The binder covers a stretch of the ribonuclease P protein component where a few strands and their adjoining loops lie between helices. The strands present hydrophobic and small polar side chains, while the helices are rich in lysine and arginine.

Target sequence: MVLEREIKAKAVVRFWRREEKREESVLLPKPERLSKASEIKATLKTRQYFSSTPLLSLVARDNARACSRLVVVTPKKLGNACKRNRIRRVICAAYCEIRHKIAKNIDLVVFPERPADDPSLAKSRKELHNCLIRAKLLCNA

The starting design is a helical minibinder of 71 residues: SLYEAFQRLAELMGEDSPEEFFLVFPNLFDNFLDEFDDDDDDDDETFIERLEDIVDEFMDEMEEKIEELES

The predicted pose of the binder on its target:
């Protein structure tokens, strides 16, 4: 009886933690999310900064805001909604680790190129960093 | 993949860099964006889902065109 309650409690905590981690790792703070259609469209048409690698491509422009903003656009060929959400989560985590190194405030659109089960997805932090270097968006000096 | 398709098209058209080819290959995004010329402020998730579909279609069209050129 006590063991069964303890197992049930642990399962509920694991479930709640899993749901909480999914929400936190998928969502940036609202001011850091690029979501308005007209602004995404303007970024893609302007294409002020652009870089492409086998793992991901990015398009960006300067913004006049207090912080940079991100949207991750996952082609439907990369998988179902669950798999694409995993890809978005990995890219968002990578962005959060390097966003302080971006020299200016930008609106950034990222197109992942690899499916969720591709082992190279683990290199997303390095590849996003390299793309930003090639686009000359990082503080190097 | 988008990168591989751009790289193959750049090679076929004599460009050395996929990034430079992507800068001069405007018609995909311009055609897509012409569907949204008006300020259509529908749900943000709806727009992003449509964008994901159109990128998917673009990748298919690029792969078909490359296969036609290589055949």
């Amino acid at each position: 009886m006590v063991l069964e309650r303890e197992i049930k409690a642990k399962a509920v905590v694991r479930f709640w933690r899993r749901e909480e981690k999914r929400e936190e790792s998928v969502l940036l703070p609202k001011p850091e999310r690029l979501s308005k259609a007209s602004e995404i469209k303007a970024t893609l048409k302007t294409r002020q900064y652009f870089s492409s690698t086998p793992l991901l491509s990015l398009v960006a422009r300067d913004n006049a805001r207090a912080c940079s903003r991100l949207v991750v656009v996952t082609p439907k060929k990369l998988g179902n909604a669950c798999k694409r959400n995993r890809i978005r989560r990995v890219i968002c985590a990578a962005y959060c680790e390097i966003r302080h190194k971006i020299a200016k405030n930008i609106d950034l659109v990222v197109f992942p190129e690899r499916p969720a089960d591709d082992p190279s997805l683990a290199k997303s932090r390095k590849e996003l960093h390299n793309c930003l270097i090639r686009a000359k968006l990082l503080c190097n000096a | 993949s988008l990168y591989e398709a751009f790289q193959r098209l750049a090679e076929l058209m004599g460009e050395d860099s996929p990034e430079e080819f992507f800068l001069v290959f405007p018609n995909l995004f311009d055609n897509f964006l012409d569907e949204f010329d008006d300020d259509d402020d529908d749900d943000d998730e709806t727009f992003i889902e449509r964008l994901e579909d159109i990128v998917d279609e673009f990748m298919d069209e690029m792969e078909e065109k490359i296969e036609e050129l290589e055949s």

All structures here, and all judgments of whether a mutation helps binding, hurts it or leaves it alone, come from computation rather than measurement. Each variant is made from, and compared with, the best design so far, called the template. Mutations always refer to the binder.

## Variant 1: position 23

Once L23->W is in the sequence, predicted affinity is about unchanged. The starting design has no reliable placement on the target, and a larger aromatic side chain in helix 2 does not supply one, so there are no contacts to interpret. The mutation is not kept.

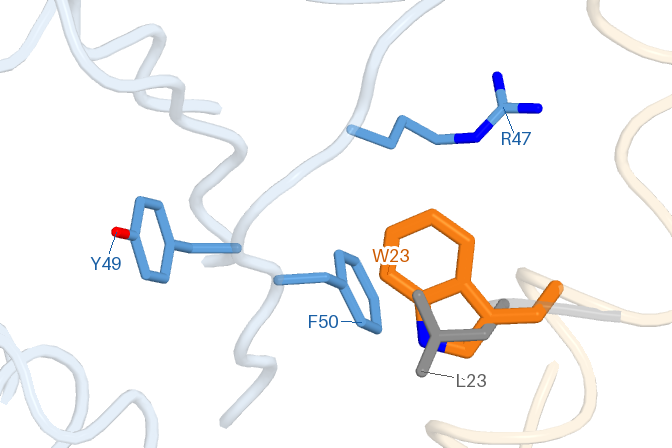
L23->W near target R47, Y49 and F50, with the old side chain gray, the new one orange and target residues blue. The close-ups each come from a single predicted structure, whose polar contacts are dashed; only those that persist from model to model count as bonds in the text.

## Variant 2: position 2

The binder bearing L2->F is predicted to stick about as well as the template. With either hydrophobic residue at this helix 1 position, the binding geometry remains uncertain. Leucine stays.

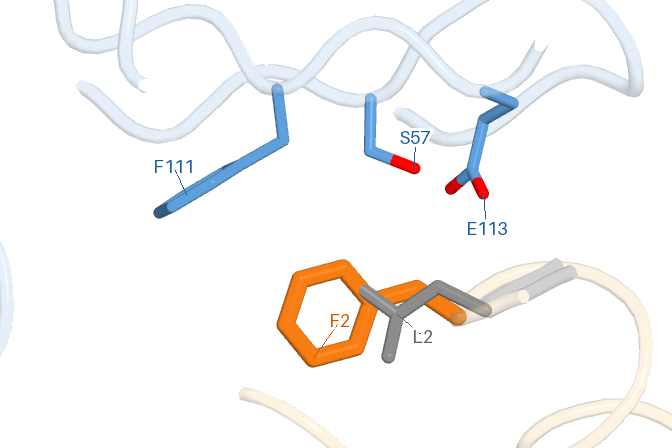
L2->F with target S57, F111 and E113.

## Variant 3: position 47

In the modelled complex, the F47->W variant binds about as favorably as the template. The tryptophan, in helix 4, rests against target A37, but this contact brings no clear benefit. The starting design remains the template.

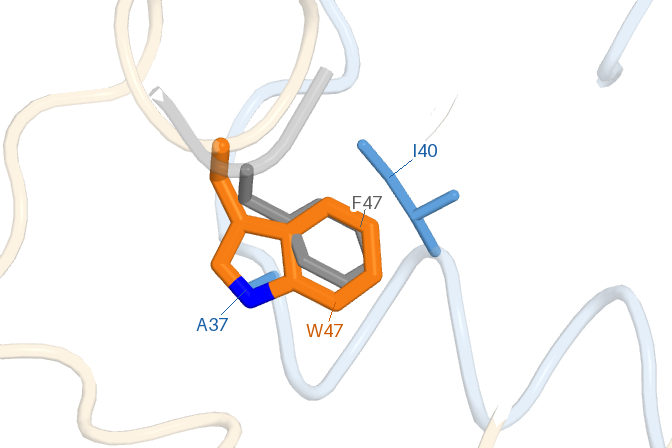
F47->W beside target A37 and I40.

## Variant 4: positions 1, 45 and 47

For S1->Q, E45->D and F47->T together, the predicted verdict is greatly improved binding. Where the template's placement was uncertain, binder Q1 now lies against target E113 and hydrogen-bonds to the target backbone at P54 and E113. In helix 4, binder T47 meets target A37, while binder D45 has no lasting partner.

The new N-terminal bonds may help fix the binder in place, but no mutation can be credited individually. This variant becomes the template.

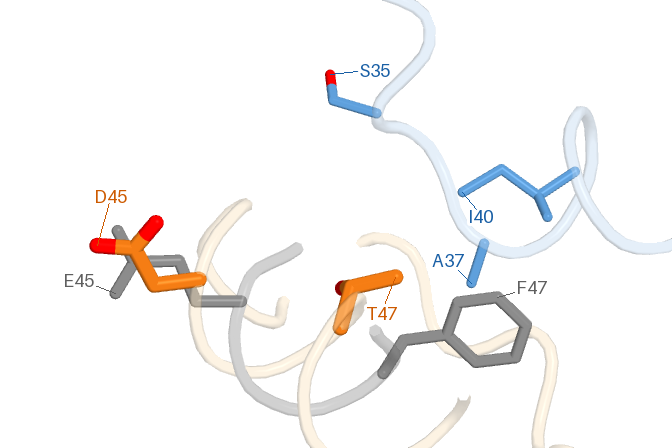
F47->T and E45->D with target S35, A37 and I40.

## Variant 5: positions 22, 26 and 52

There is reason to expect that F22->V, P26->S and E52->V weaken binding. Binder E52, in helix 4, forms salt bridges with target R84 and R88 and hydrogen bonds with target T74. Valine still touches the target but can make none of these polar links.

In helix 2, V22 loses the ring's contacts with target R47 and F50, while binder loop position 26 only grazes R47 either way. The losses at 22 and 52 probably both matter, and the template stands.

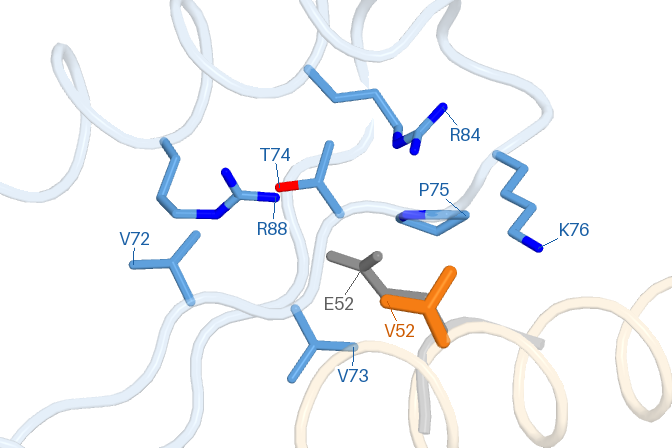
E52->V among target V72, V73, T74, P75, K76, R84 and R88.

## Variant 6: position 3

With Y3->L in the sequence, computed affinity is lower. Binder Y3, in helix 1, lies across target S52, T53, P54 and E113. Leucine preserves the backbone hydrogen bond to E113 but no longer reaches P54. Aromatic rings often sit well against proline, which may be why tyrosine fares better and is retained.

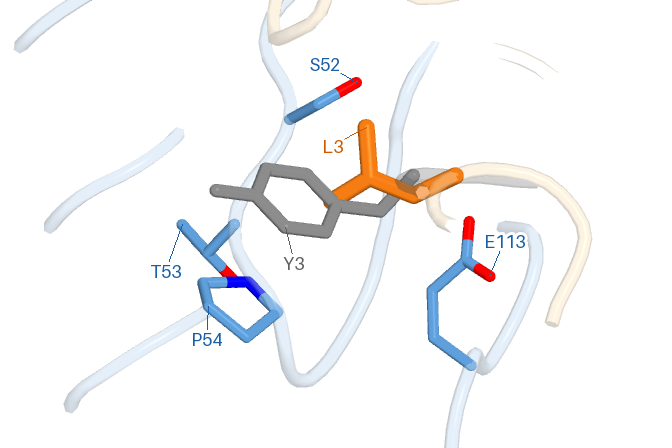
Y3->L with target S52, T53, P54 and E113.

## Variant 7: positions 40, 44 and 53

The binder carrying D40->N, D44->E and D53->S is expected to hold the target far less well than the template. Binder loop residue D40 hydrogen-bonds to target S38 and to the backbone of A37 and S38, at the start of a helix, where negative charge is generally welcome. Neutral N40 makes no stable contact.

Binder S53 also gives up the salt bridge to target K76, and binder E44 trades a hydrogen bond with target S35 for a salt bridge with R33. The lost carboxylates plausibly outweigh that gain. None of the mutations is kept.

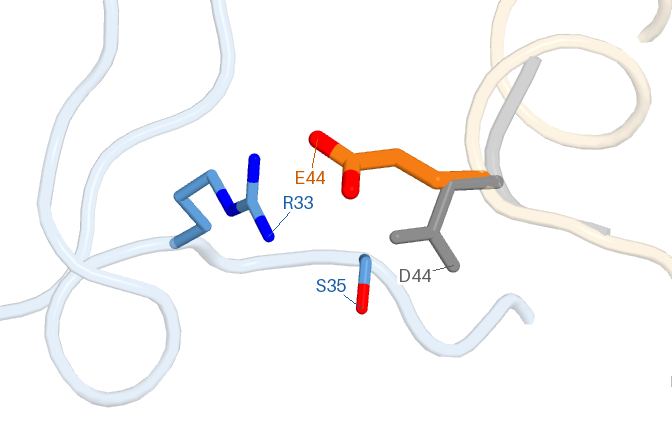
D44->E with target R33 and S35.

## Variant 8: position 22

Modelled with the target, the F22->Q variant binds less favorably than the template. Glutamine still touches target F50 but loses R47. The flat phenylalanine ring seems better suited to spanning an aromatic neighbor and an arginine, and it stays.

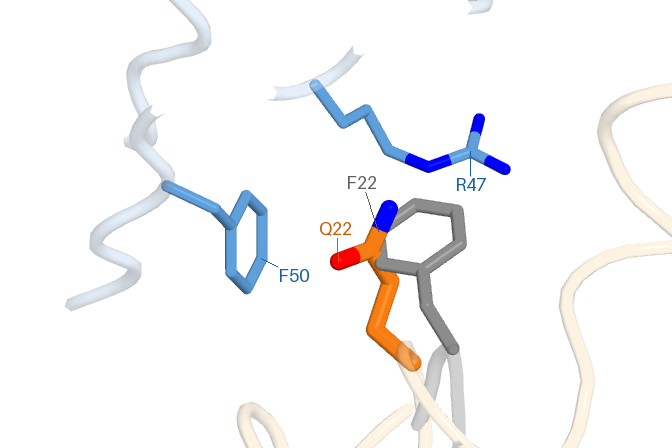
F22->Q with target R47 and F50.

## Variant 9: positions 3, 19 and 29

The computed verdict on Y3->H, E19->D and F29->L is worsened binding. Binder H3 keeps most of tyrosine's contacts and hydrogen-bonds to target S52. In helix 2, the shorter D19 loses glutamate's fit against target F50 and S51 and its hydrogen bond to the S52 backbone. In helix 3, L29 loses target L44. Reduced reach is a likely cause, though the effects cannot be separated. The template is unchanged.

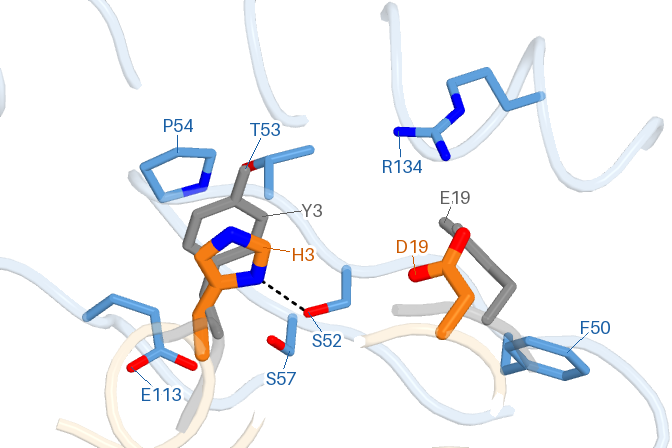
Y3->H and E19->D with target F50, S52, T53, P54, S57, E113 and R134.

## Variant 10: positions 3, 22 and 53

Weaker binding is to be expected from Y3->W, F22->Y and D53->E. Binder W3 keeps the same partners as tyrosine. Binder Y22 holds target R47 but loses F50, and binder E53 keeps the salt bridge to target K76 without lying against it. Binder E19 also slips off target F50 and S51. Modest losses may add up even among conservative mutations, and these are dropped.

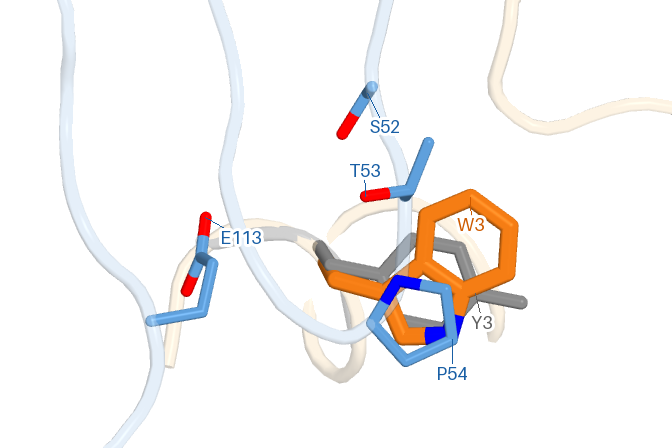
Y3->W against target S52, T53, P54 and E113.

## Variant 11: position 52

Once E52->D is in place, predicted affinity falls. Aspartate retains the hydrogen bonds to target T74 and the salt bridge to R88, but loses R84, V73 and K76. New hydrophobic contacts, binder L51 with target I40 and binder V55 with target V73, come alongside losses in helices 1 and 2. Since the charge is the same, glutamate's extra length appears to matter. E52 stays.

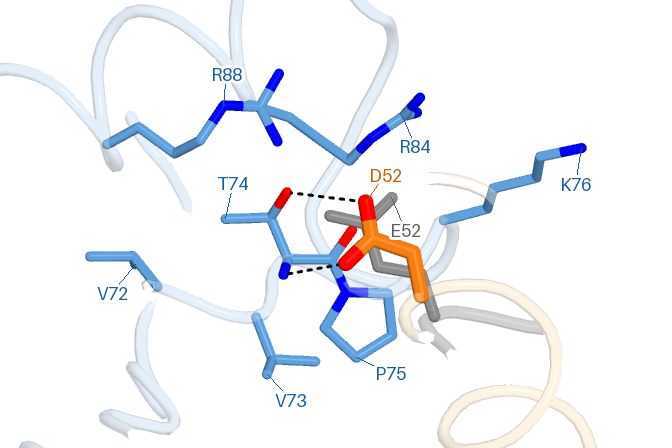
E52->D among target V72, V73, T74, P75, K76, R84 and R88.

## Variant 12: positions 18, 30 and 33

The binder bearing P18->Y, D30->W and L33->T is predicted to stick far worse than the template, and can no longer be placed with confidence. In the template, binder P18 touches target S52, while in helix 3, D30 pairs with target R47 and L33 nestles against target L44 and K45. Added bulk, lost charge or reduced hydrophobic surface could each be responsible. The variant is discarded.

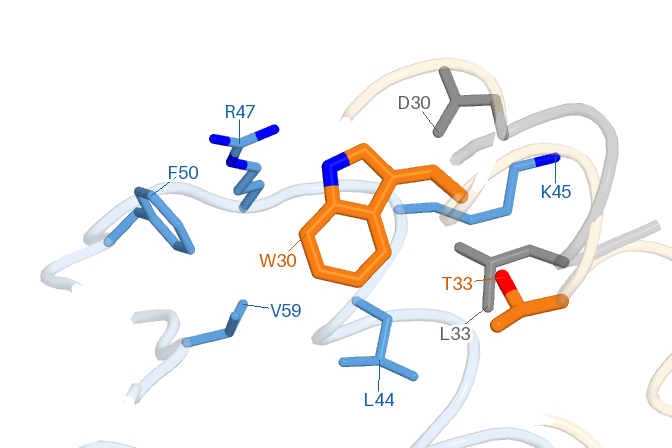
D30->W and L33->T with target L44, K45, R47, F50 and V59.

## Variant 13: position 60

In the computed complex, the D60->K variant binds less favorably than the template. Binder D60, in helix 4, forms a salt bridge with target K77, whereas lysine finds no steady partner. Nearby binder D56 also loses its hydrogen bond to the K77 backbone. Repulsion between like charges probably loosens this region, and aspartate is retained.

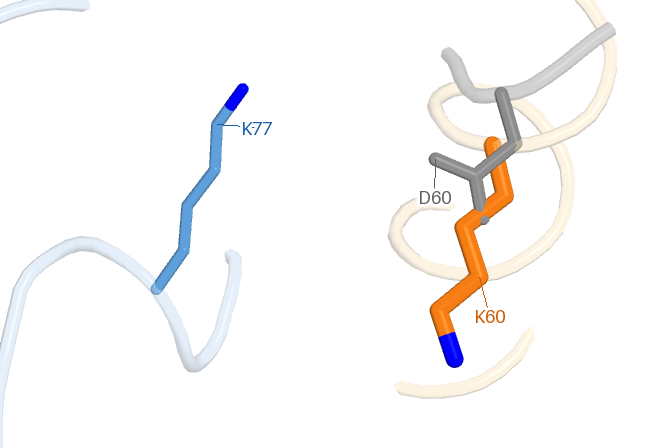
D60->K beside target K77.

## Variant 14: positions 36, 47 and 52

For F36->Y, T47->Y and E52->W, the predicted verdict is much worse binding, with no dependable geometry for the complex. In the template, binder loop residue F36 fits against target A37, I40 and K41, and binder T47 also meets A37, so enlarging both may crowd that spot. Binder W52 cannot form salt bridges with target R84 and R88. Each mutation's share is unknown, and the template stands.

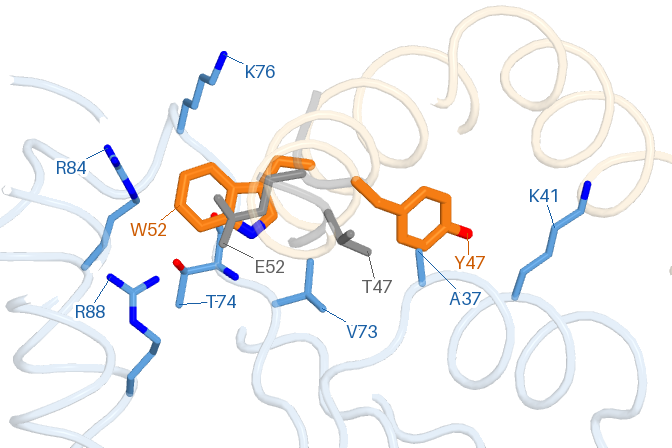
E52->W and T47->Y with target A37, K41, V73, T74, K76, R84 and R88.

## Variant 15: position 19

There is reason to expect that E19->R makes binding weaker. Glutamate lies along target F50 and S51 and accepts a hydrogen bond from the S52 backbone, while arginine merely brushes target F50 and R134. Since aspartate also loses that bond, the site seems to suit an acceptor of glutamate's length. E19 stays.

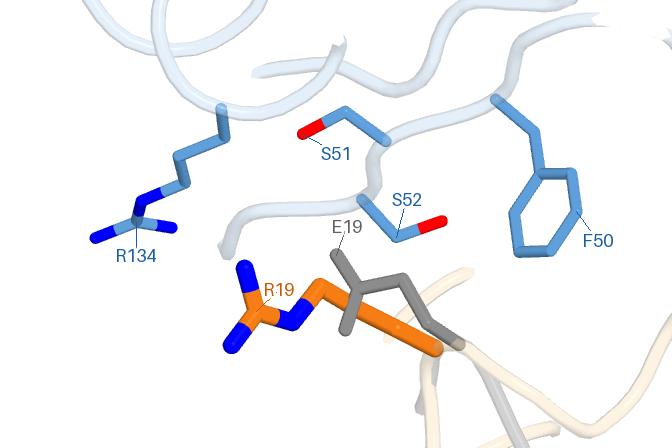
E19->R with target F50, S51, S52 and R134.

## Variant 16: position 2

With L2->M in the sequence, predicted affinity is higher. Both residues rest on target F111 and hydrogen-bond through their backbone to target E113, so the contacts do not explain the gain. Flexible, unbranched methionine may simply fit the ring more comfortably. This variant becomes the template.

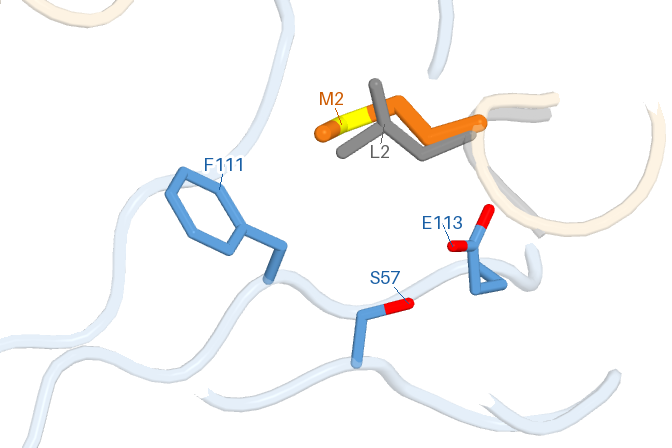
L2->M with target S57, F111 and E113.

## Variant 17: position 6

The binder carrying F6->Y is expected to hold the target far less well than the new template. Binder F6, in helix 1, lies against target F50. Tyrosine loses that contact, and binder P18 and E19 also lose packing along the same target strand. The added hydroxyl may be hard to accommodate in a snug, nonpolar site. Phenylalanine is kept.

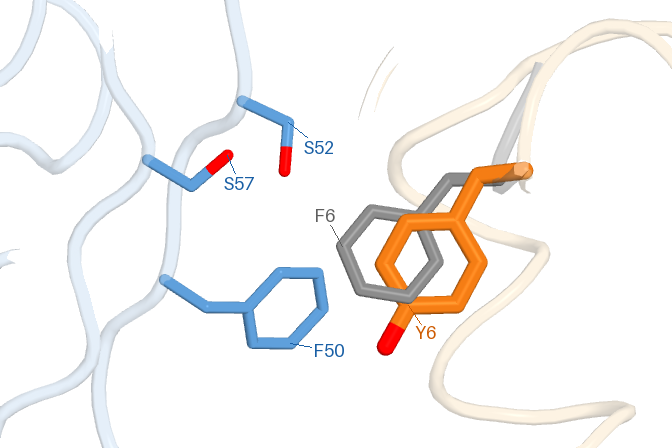
F6->Y with target F50, S52 and S57.

## Variant 18: position 59

In the modelled complex, the M59->I variant binds less favorably than the template. Either helix 4 residue touches target P75 and K77, and the only loss is elsewhere, between binder D38 and target A37. The contacts offer little explanation, though beta-branched isoleucine may suit the helix less well. Methionine stays.

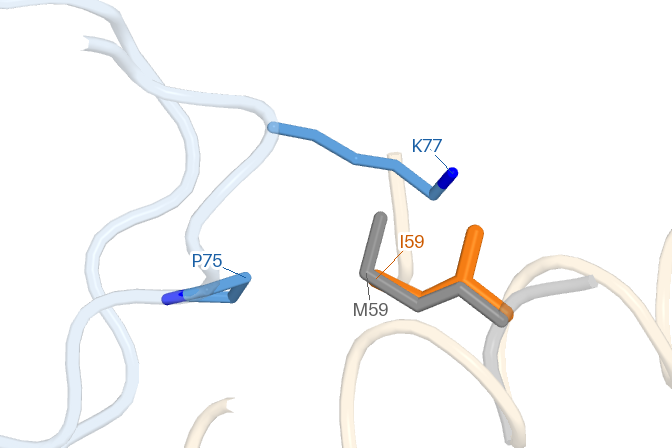
M59->I beside target P75 and K77.

## Variant 19: position 55

The computed verdict on V55->M is greatly worsened binding. Binder V55, in helix 4, touches both target P75 and F111, while methionine keeps only F111. The longer chain probably fits poorly in a space that compact valine fills, and it is not carried forward.

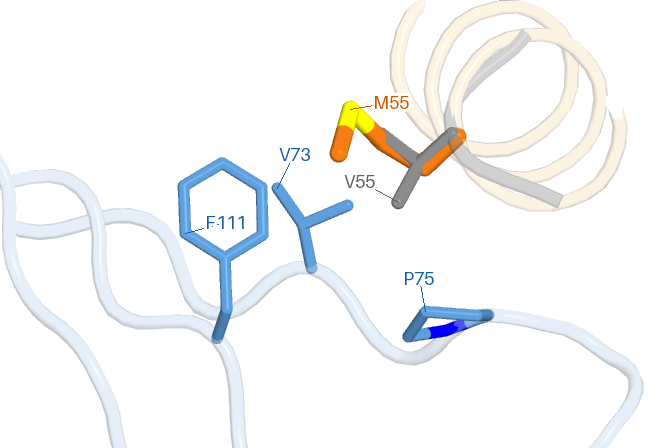
V55->M with target V73, P75 and F111.

## The best design and what the target favors

The best design is variant 16, which carries S1->Q, L2->M, E45->D and F47->T. It is predicted to bind far better than the start, with a confidently modelled interface.

Final sequence: QMYEAFQRLAELMGEDSPEEFFLVFPNLFDNFLDEFDDDDDDDDDTTIERLEDIVDEFMDEMEEKIEELES

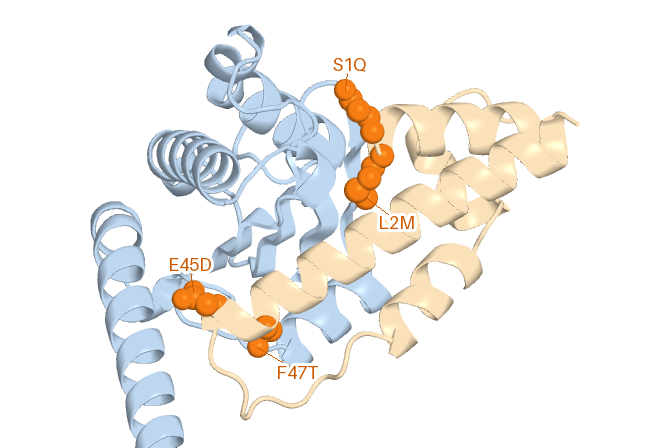
The whole final complex, with the target pale blue, the binder pale orange and side chains that differ from the start as orange spheres.

The predictions favor acidic side chains precisely placed against the target's basic residues and backbone. Binder position 52 does best with glutamate, which reaches target T74, R84 and R88, and so does position 19, at the target S52 backbone. Aspartate suits binder position 60, opposite target K77. Binder D30, D40 and D53 also look worth preserving, though they were changed only in combinations. The case for binder D34 and D56 rests on modelled contacts alone.

Among these charges, the predictions favor closely fitted nonpolar and aromatic side chains: binder M2 on target F111, Y3 on target P54, F6 and F22 around target F50, and compact V55 and unbranched M59 by target P75. Binder F29, L33 and F36 cover the target helix from A37 to K45. Binder Q1, D45 and T47 are best kept as a set, since their contributions were never separated.

The changes to avoid, by these predictions, are reversing or removing interface negative charges, shortening the glutamates at 19 and 52, and replacing the rings at 3 and 22. Even modest additions, a hydroxyl at binder position 6 or a longer chain at 55, carry a large predicted cost.